The target is holo-[acyl-carrier-protein] synthase, the enzyme that transfers the phosphopantetheine arm of coenzyme A onto acyl carrier protein; the sequence may be one domain of it. The binder is a 66-residue minibinder. Every structure and every verdict on binding below is computed, not measured.

Target sequence: MLSTGIDIIEIERIKKTINRYGNKFLNRIYSEKEIDYCHSKSNPYPSYAVRFAAKEAYIKYNEGLNGLNFKDIEIRNNQNGKPLLYIKGKKKKCSISLSHSRKNAVAVVIGGKN

Starting binder sequence: MSEEERRMIEELIKEFQELLKKGELDEAKKLLKRRAKDFDEDTAIDIATKVADLDLMVIGFDLLDN

The site lies mostly on target helices, with R13, I14, T17, R20, Y21, K24, F25, R28, I29, F52, E56, I59 and F70, plus I9 on a strand and L65 in a loop. It mixes greasy and aromatic surface with several basic side chains. The starting binder has no confidently predicted placement here, so early contacts cannot be read closely. It serves as the first working design.

### Trial 1: A52→Y / L54→D

Binder residue 52 sits in a loop and 54 in helix 4. The pair ranks lower, and the working design stays unchanged. Neither version is placed confidently, so the contacts cannot explain the result or separate the large aromatic at 52 from the acid at 54.

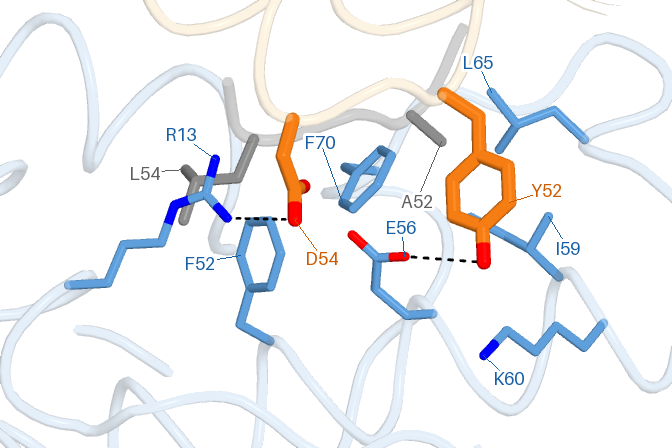
A52→Y and L54→D near target residues R13, F52, E56, I59, K60, L65 and F70, with the old side chains gray, the new ones orange and the target blue. Each close-up shows one of several predicted models, with close polar atoms joined by dashes; the text follows the consensus of the predictions, so the two can differ.

### Trial 2: L54→W / F61→D

Both binder positions are in helix 4. Together the edits are predicted to be damaging and are not kept. One enlarges a greasy side chain and the other swaps an aromatic for a charge, but without a reliable placement before or after, neither can be blamed.

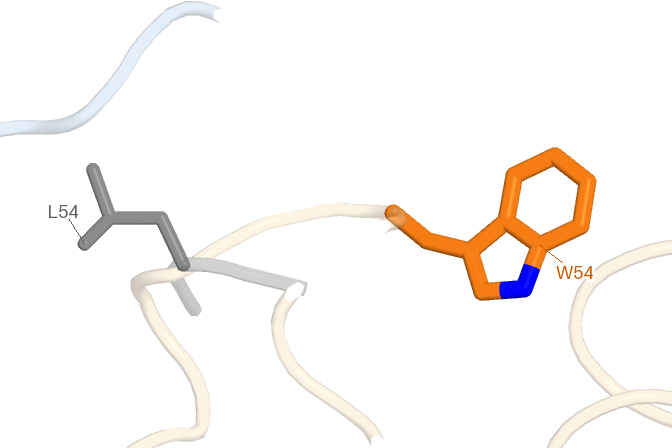
L54→W, with the old binder laid onto the new pose; no target residue is close enough to be drawn.

### Trial 3: L54→Q / M57→Q

Two greasy helix 4 side chains become polar glutamines. The double edit ranks lower, leaving the working design as it was. Losing nonpolar surface may contribute, but this is a guess, since no dependable contacts exist for either version.

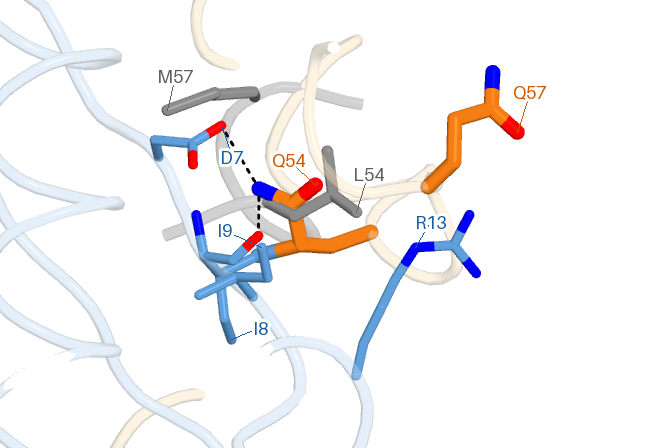
L54→Q and M57→Q, with the old binder laid onto the new pose, near target residues D7, I8, I9 and R13.

### Trial 4: F61→V

This single edit trims an aromatic in helix 4 to a small branched side chain. It is expected to reduce affinity and is dropped. The lost ring and bulk are a plausible cause, though the uncertain placement shows no specific contact being broken.

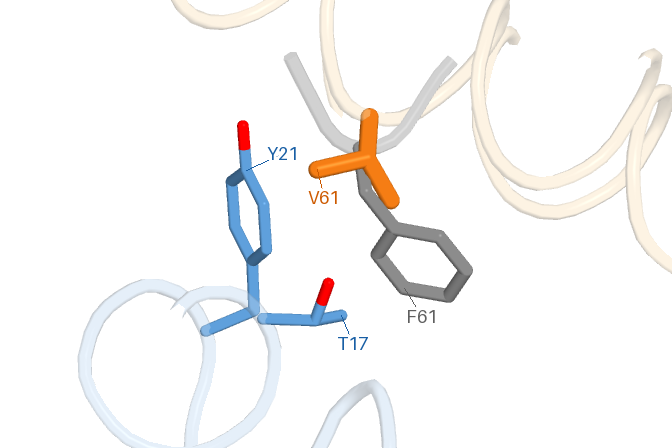
F61→V, with the old binder laid onto the new pose, near target residues T17 and Y21.

### Trial 5: I45→R / L54→T / D55→E

Here helix 3 gains a positive charge at 45, while helix 4 gets a smaller, more polar residue at 54 and a longer acid at 55. The combination ranks lower and is not carried forward. With neither version confidently placed, the contacts give no explanation.

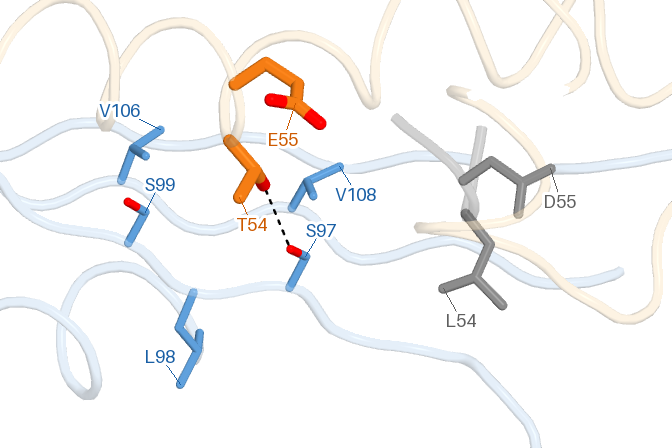
L54→T and D55→E, with the old binder laid onto the new pose, near target residues S97, L98, S99, V106 and V108.

### Trial 6: T49→L

Residue 49 is in binder helix 3. The edit ranks higher and enters the working design. T49 had no reliable contact to describe; L49 is modelled lying against target R28. The larger, nonpolar leucine probably offers more surface to the carbon chain of that arginine.

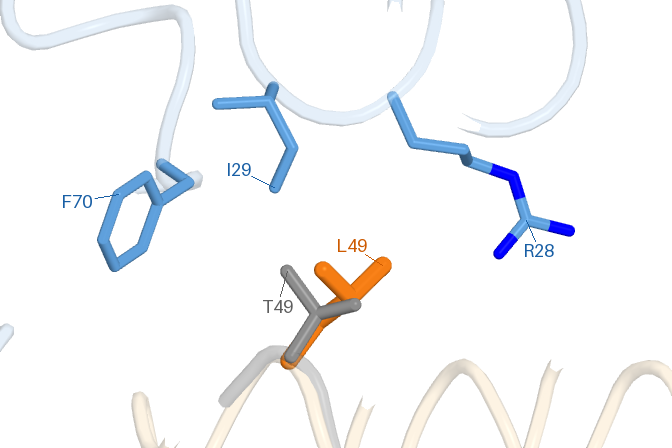
T49→L near target residues R28, I29 and F70.

### Trial 7: K50→V / D55→Q

The pair, one edit in helix 3 and one in helix 4, is predicted to be strongly damaging, so the working design stands. Before it, K50 makes only marginal contact with target L65, while D55 forms a salt bridge with target R13. Afterward the confident placement is gone. Neutral glutamine cannot replace the acid's charge, a likely contributor, but K50→V may also matter.

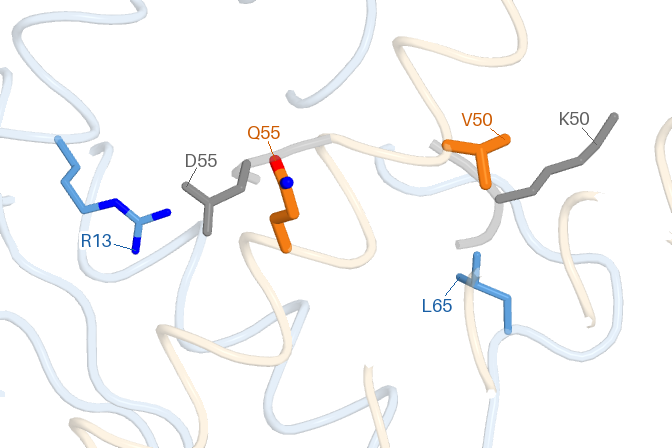
K50→V and D55→Q, with the variant laid onto the earlier design's pose, near target residues R13 and L65.

### Trial 8: D53→S

This loop edit is predicted to be advantageous and is kept. Neither D53 nor S53 holds a lasting contact with the target, so the interface does not explain the gain. It removes a negative charge, but whether that is the reason remains open.

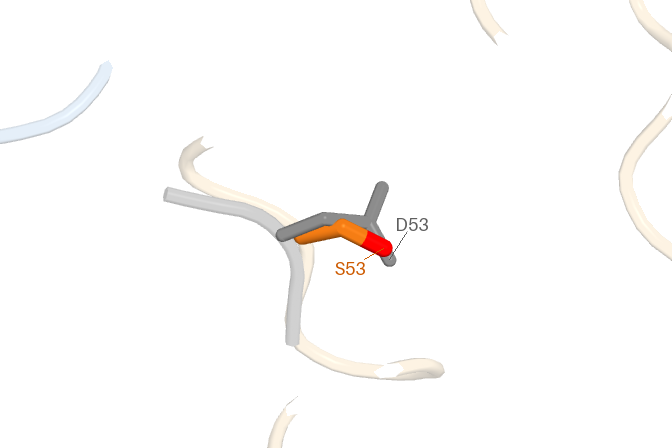
D53→S; no target residue is close enough to be drawn.

### Trial 9: A52→L / L54→F / D62→E

The three edits together are expected to enhance affinity, and all join the working design. In the loop, residue 52 moves from target F70 to E56, I59 and K60. In helix 4, F54 keeps R13 and F52, gives up F25, and gains I9 and I14. E62 retains the salt bridge with R20 but loses D62's contacts with Y21. Broader greasy contact from F54 may help, though no single edit can take the credit.

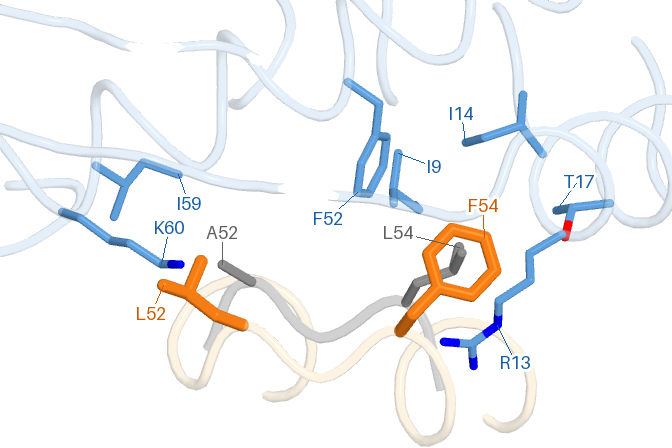
L54→F and A52→L near target residues I9, R13, I14, T17, F52, I59 and K60.

### Trial 10: D42→E

In helix 3, the longer acid is predicted to be tolerated: it ranks about level with the working design, which stays unchanged. Both D42 and E42 make a backbone hydrogen bond to target R28 and a salt bridge with it. Preserving the negative charge fits the flat result.

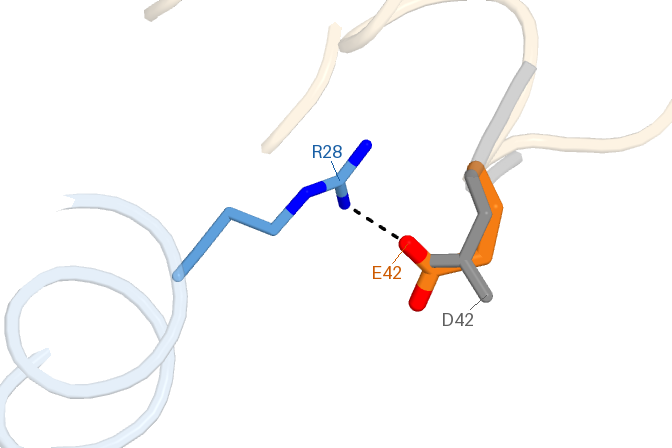
D42→E near target residue R28.

### Trial 11: D46→V

Also in helix 3, this edit ranks far lower and is rejected. D46 forms a salt bridge with target R28; V46 scarcely reaches that arginine. Valine carries no charge to pair with it, which probably accounts for much of the loss.

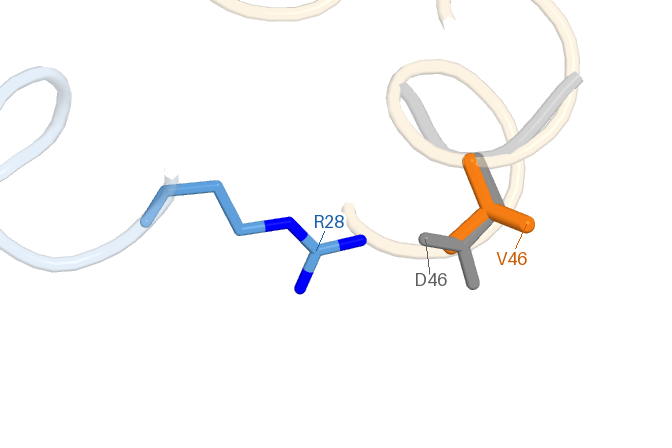
D46→V near target residue R28.

### Trial 12: E62→Y / D65→E

Both positions are in helix 4, and the pair is predicted to be severely damaging. The working design does not change. Beforehand, E62 has a salt bridge with target R20, while D65 has one with K24 and also packs against Y21. Afterward no confident placement remains. Losing the charge at 62 may hurt, but the longer acid at 65 could also be responsible.

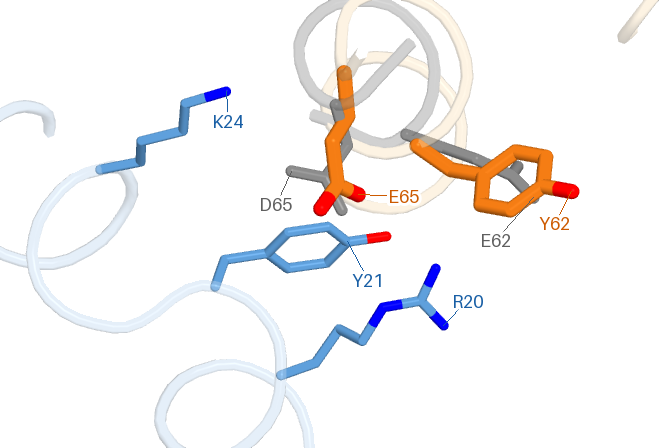
D65→E and E62→Y near target residues R20, Y21 and K24.

### Trial 13: L52→A / M57→I

The loop returns to alanine while helix 4 takes a branched greasy residue. This pair ranks higher and becomes part of the working design. A52 leaves E56, I59 and K60 for target F70; I57 gives up F25, keeps F52 and adds F70. Elsewhere F54 gains F25, and the D65 salt bridge shifts from K24 to R20. Closer nonpolar packing around F70 may help, but the two edits are not separated.

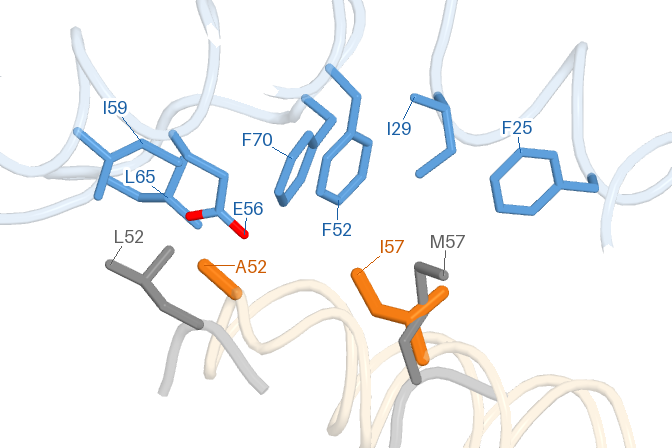
L52→A and M57→I near target residues F25, I29, F52, E56, I59, L65 and F70.

### Trial 14: T43→D

A new acid in helix 3 is expected to reduce affinity, so T43 stays. Neither side chain makes a lasting contact with the target, and the interface offers no direct reason. An added charge without a basic partner is one possible factor.

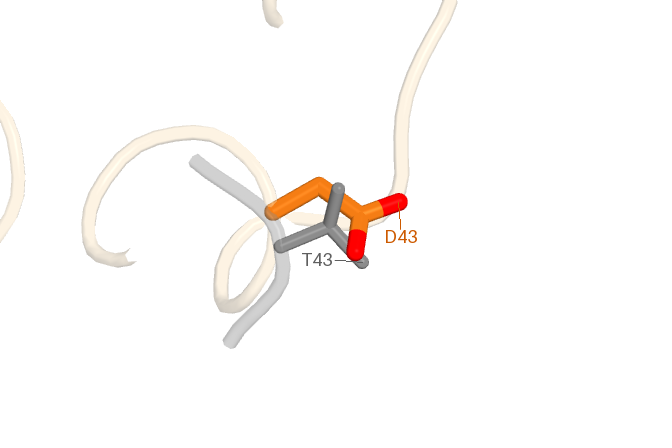
T43→D; no target residue is close enough to be drawn.

### Trial 15: E41→D / D46→V

Both edits are in helix 3. Together they rank lower and are set aside. Residue 41 has no lasting target contact in either form, whereas V46 again loses the salt bridge with target R28. D65 also loses its hydrogen bond to Y21, although I57 gains F25. The missing charge at 46 is the likeliest cause, consistent with the same change made alone.

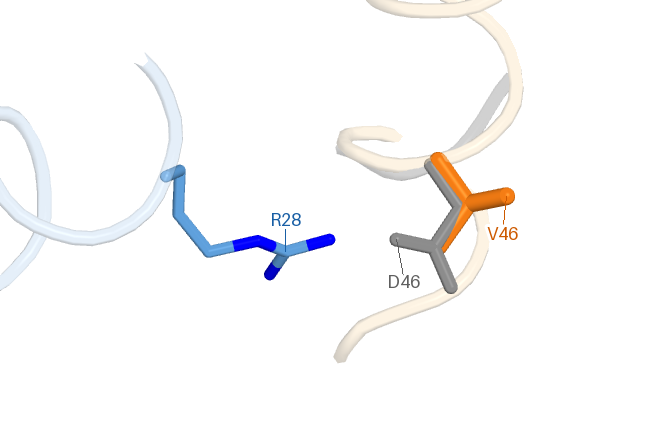
D46→V near target residue R28.

### Trial 16: A52→K / F61→L

This loop and helix 4 pair is predicted to be highly damaging and is not kept. A52 had rested on target F70, and F61 on Y21, K24, F25 and R28; the new version has no confident placement. Charge at 52 and the lost ring at 61 are both plausible causes, and the trial cannot divide them.

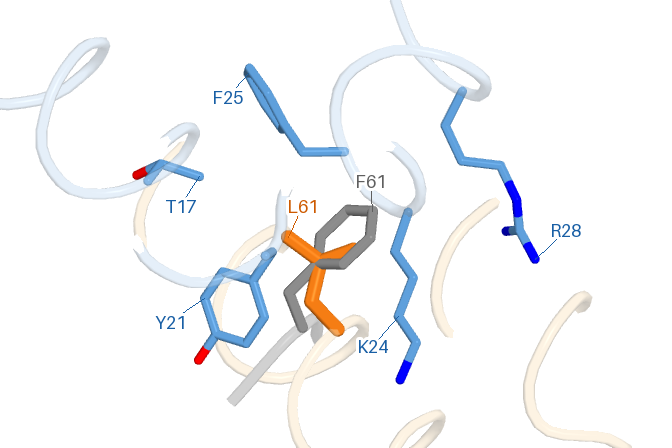
F61→L near target residues T17, Y21, K24, F25 and R28.

### Trial 17: F61→I

On its own, this helix 4 edit ranks lower, and F61 is retained. I61 still touches target Y21 and F25 but gives up K24 and R28. D65 also trades its R20 salt bridge for one with K24 and loses its hydrogen bond to Y21. Isoleucine lacks the flat aromatic ring, which probably weakens this patch.

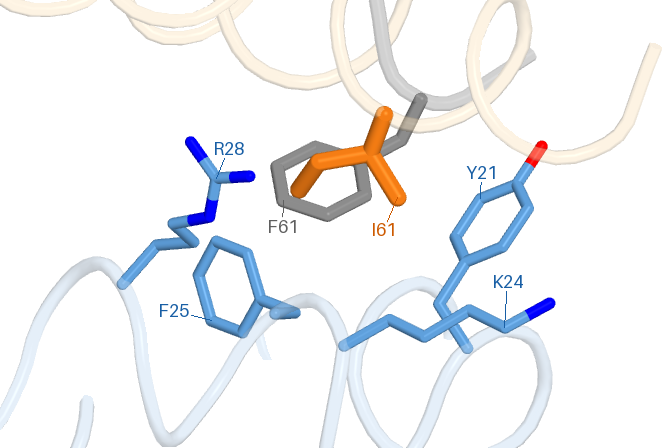
F61→I near target residues Y21, K24, F25 and R28.

### Trial 18: F16→L / D42→E

The pair, in helices 1 and 3, is predicted to be advantageous and is carried forward. Residue 16 has no lasting target contact before or after. D42 by now makes only slight contact with target R28, while E42 forms a salt bridge with it. The longer acid may reach better here, but F16→L could contribute in a way the contacts do not show.

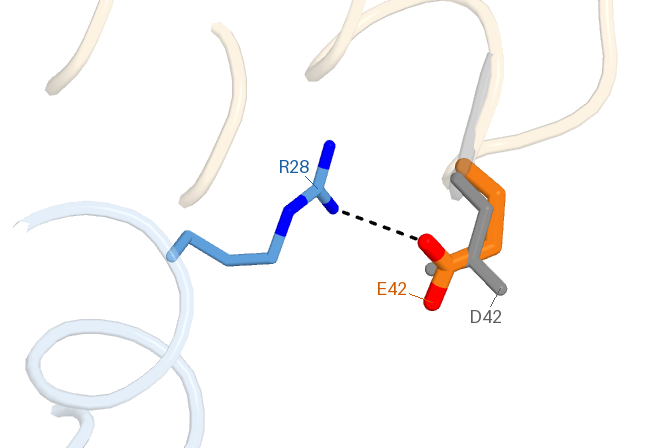
D42→E near target residue R28.

### The final design

The last working design is the overall best. It ranks far higher than the starting binder, and its interface is confidently predicted.

Final binder sequence: MSEEERRMIEELIKELQELLKKGELDEAKKLLKRRAKDFDEETAIDIALKVASFDLIVIGFELLDN

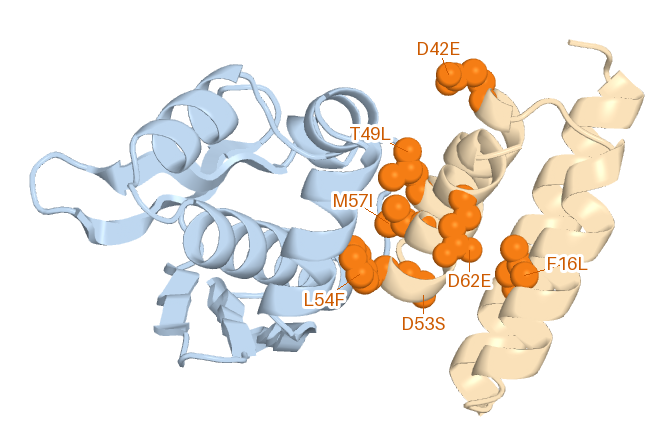
The whole final complex, with the target pale blue, the binder pale orange and the side chains that differ from the start shown as orange spheres.

### What this target wants from a binder

The predictions favor a greasy core edged with acids. In helix 4, F61 covers target Y21, K24, F25 and R28. Keep it aromatic: valine and isoleucine each rank lower alone, and the aspartate and leucine versions also fail, though alongside other edits. F54 and I57 serve the greasy surface around I9, I14, F25, F52 and F70, but both arrived in combinations, so their separate value is uncertain. L49 has clearer support as a single edit and packs against R28 and F70.

Acids should face the basic residues. D46 is the best supported, since valine costs the R28 salt bridge both alone and in a pair. E42 also pairs with R28, where aspartate is a near equivalent in one background. D55 pairs with R13 and D65 with R20; changes at both positions rank lower, but only in company with other edits.

At loop position 52, small alanine suits F70 in the final design. Leucine also appeared in a favorable combination, while tyrosine and lysine appeared in unfavorable ones. Avoid neutralizing the acids that meet arginines, shrinking F61, or adding acids that lack a basic partner, the last being a tentative lesson from positions 43 and 53.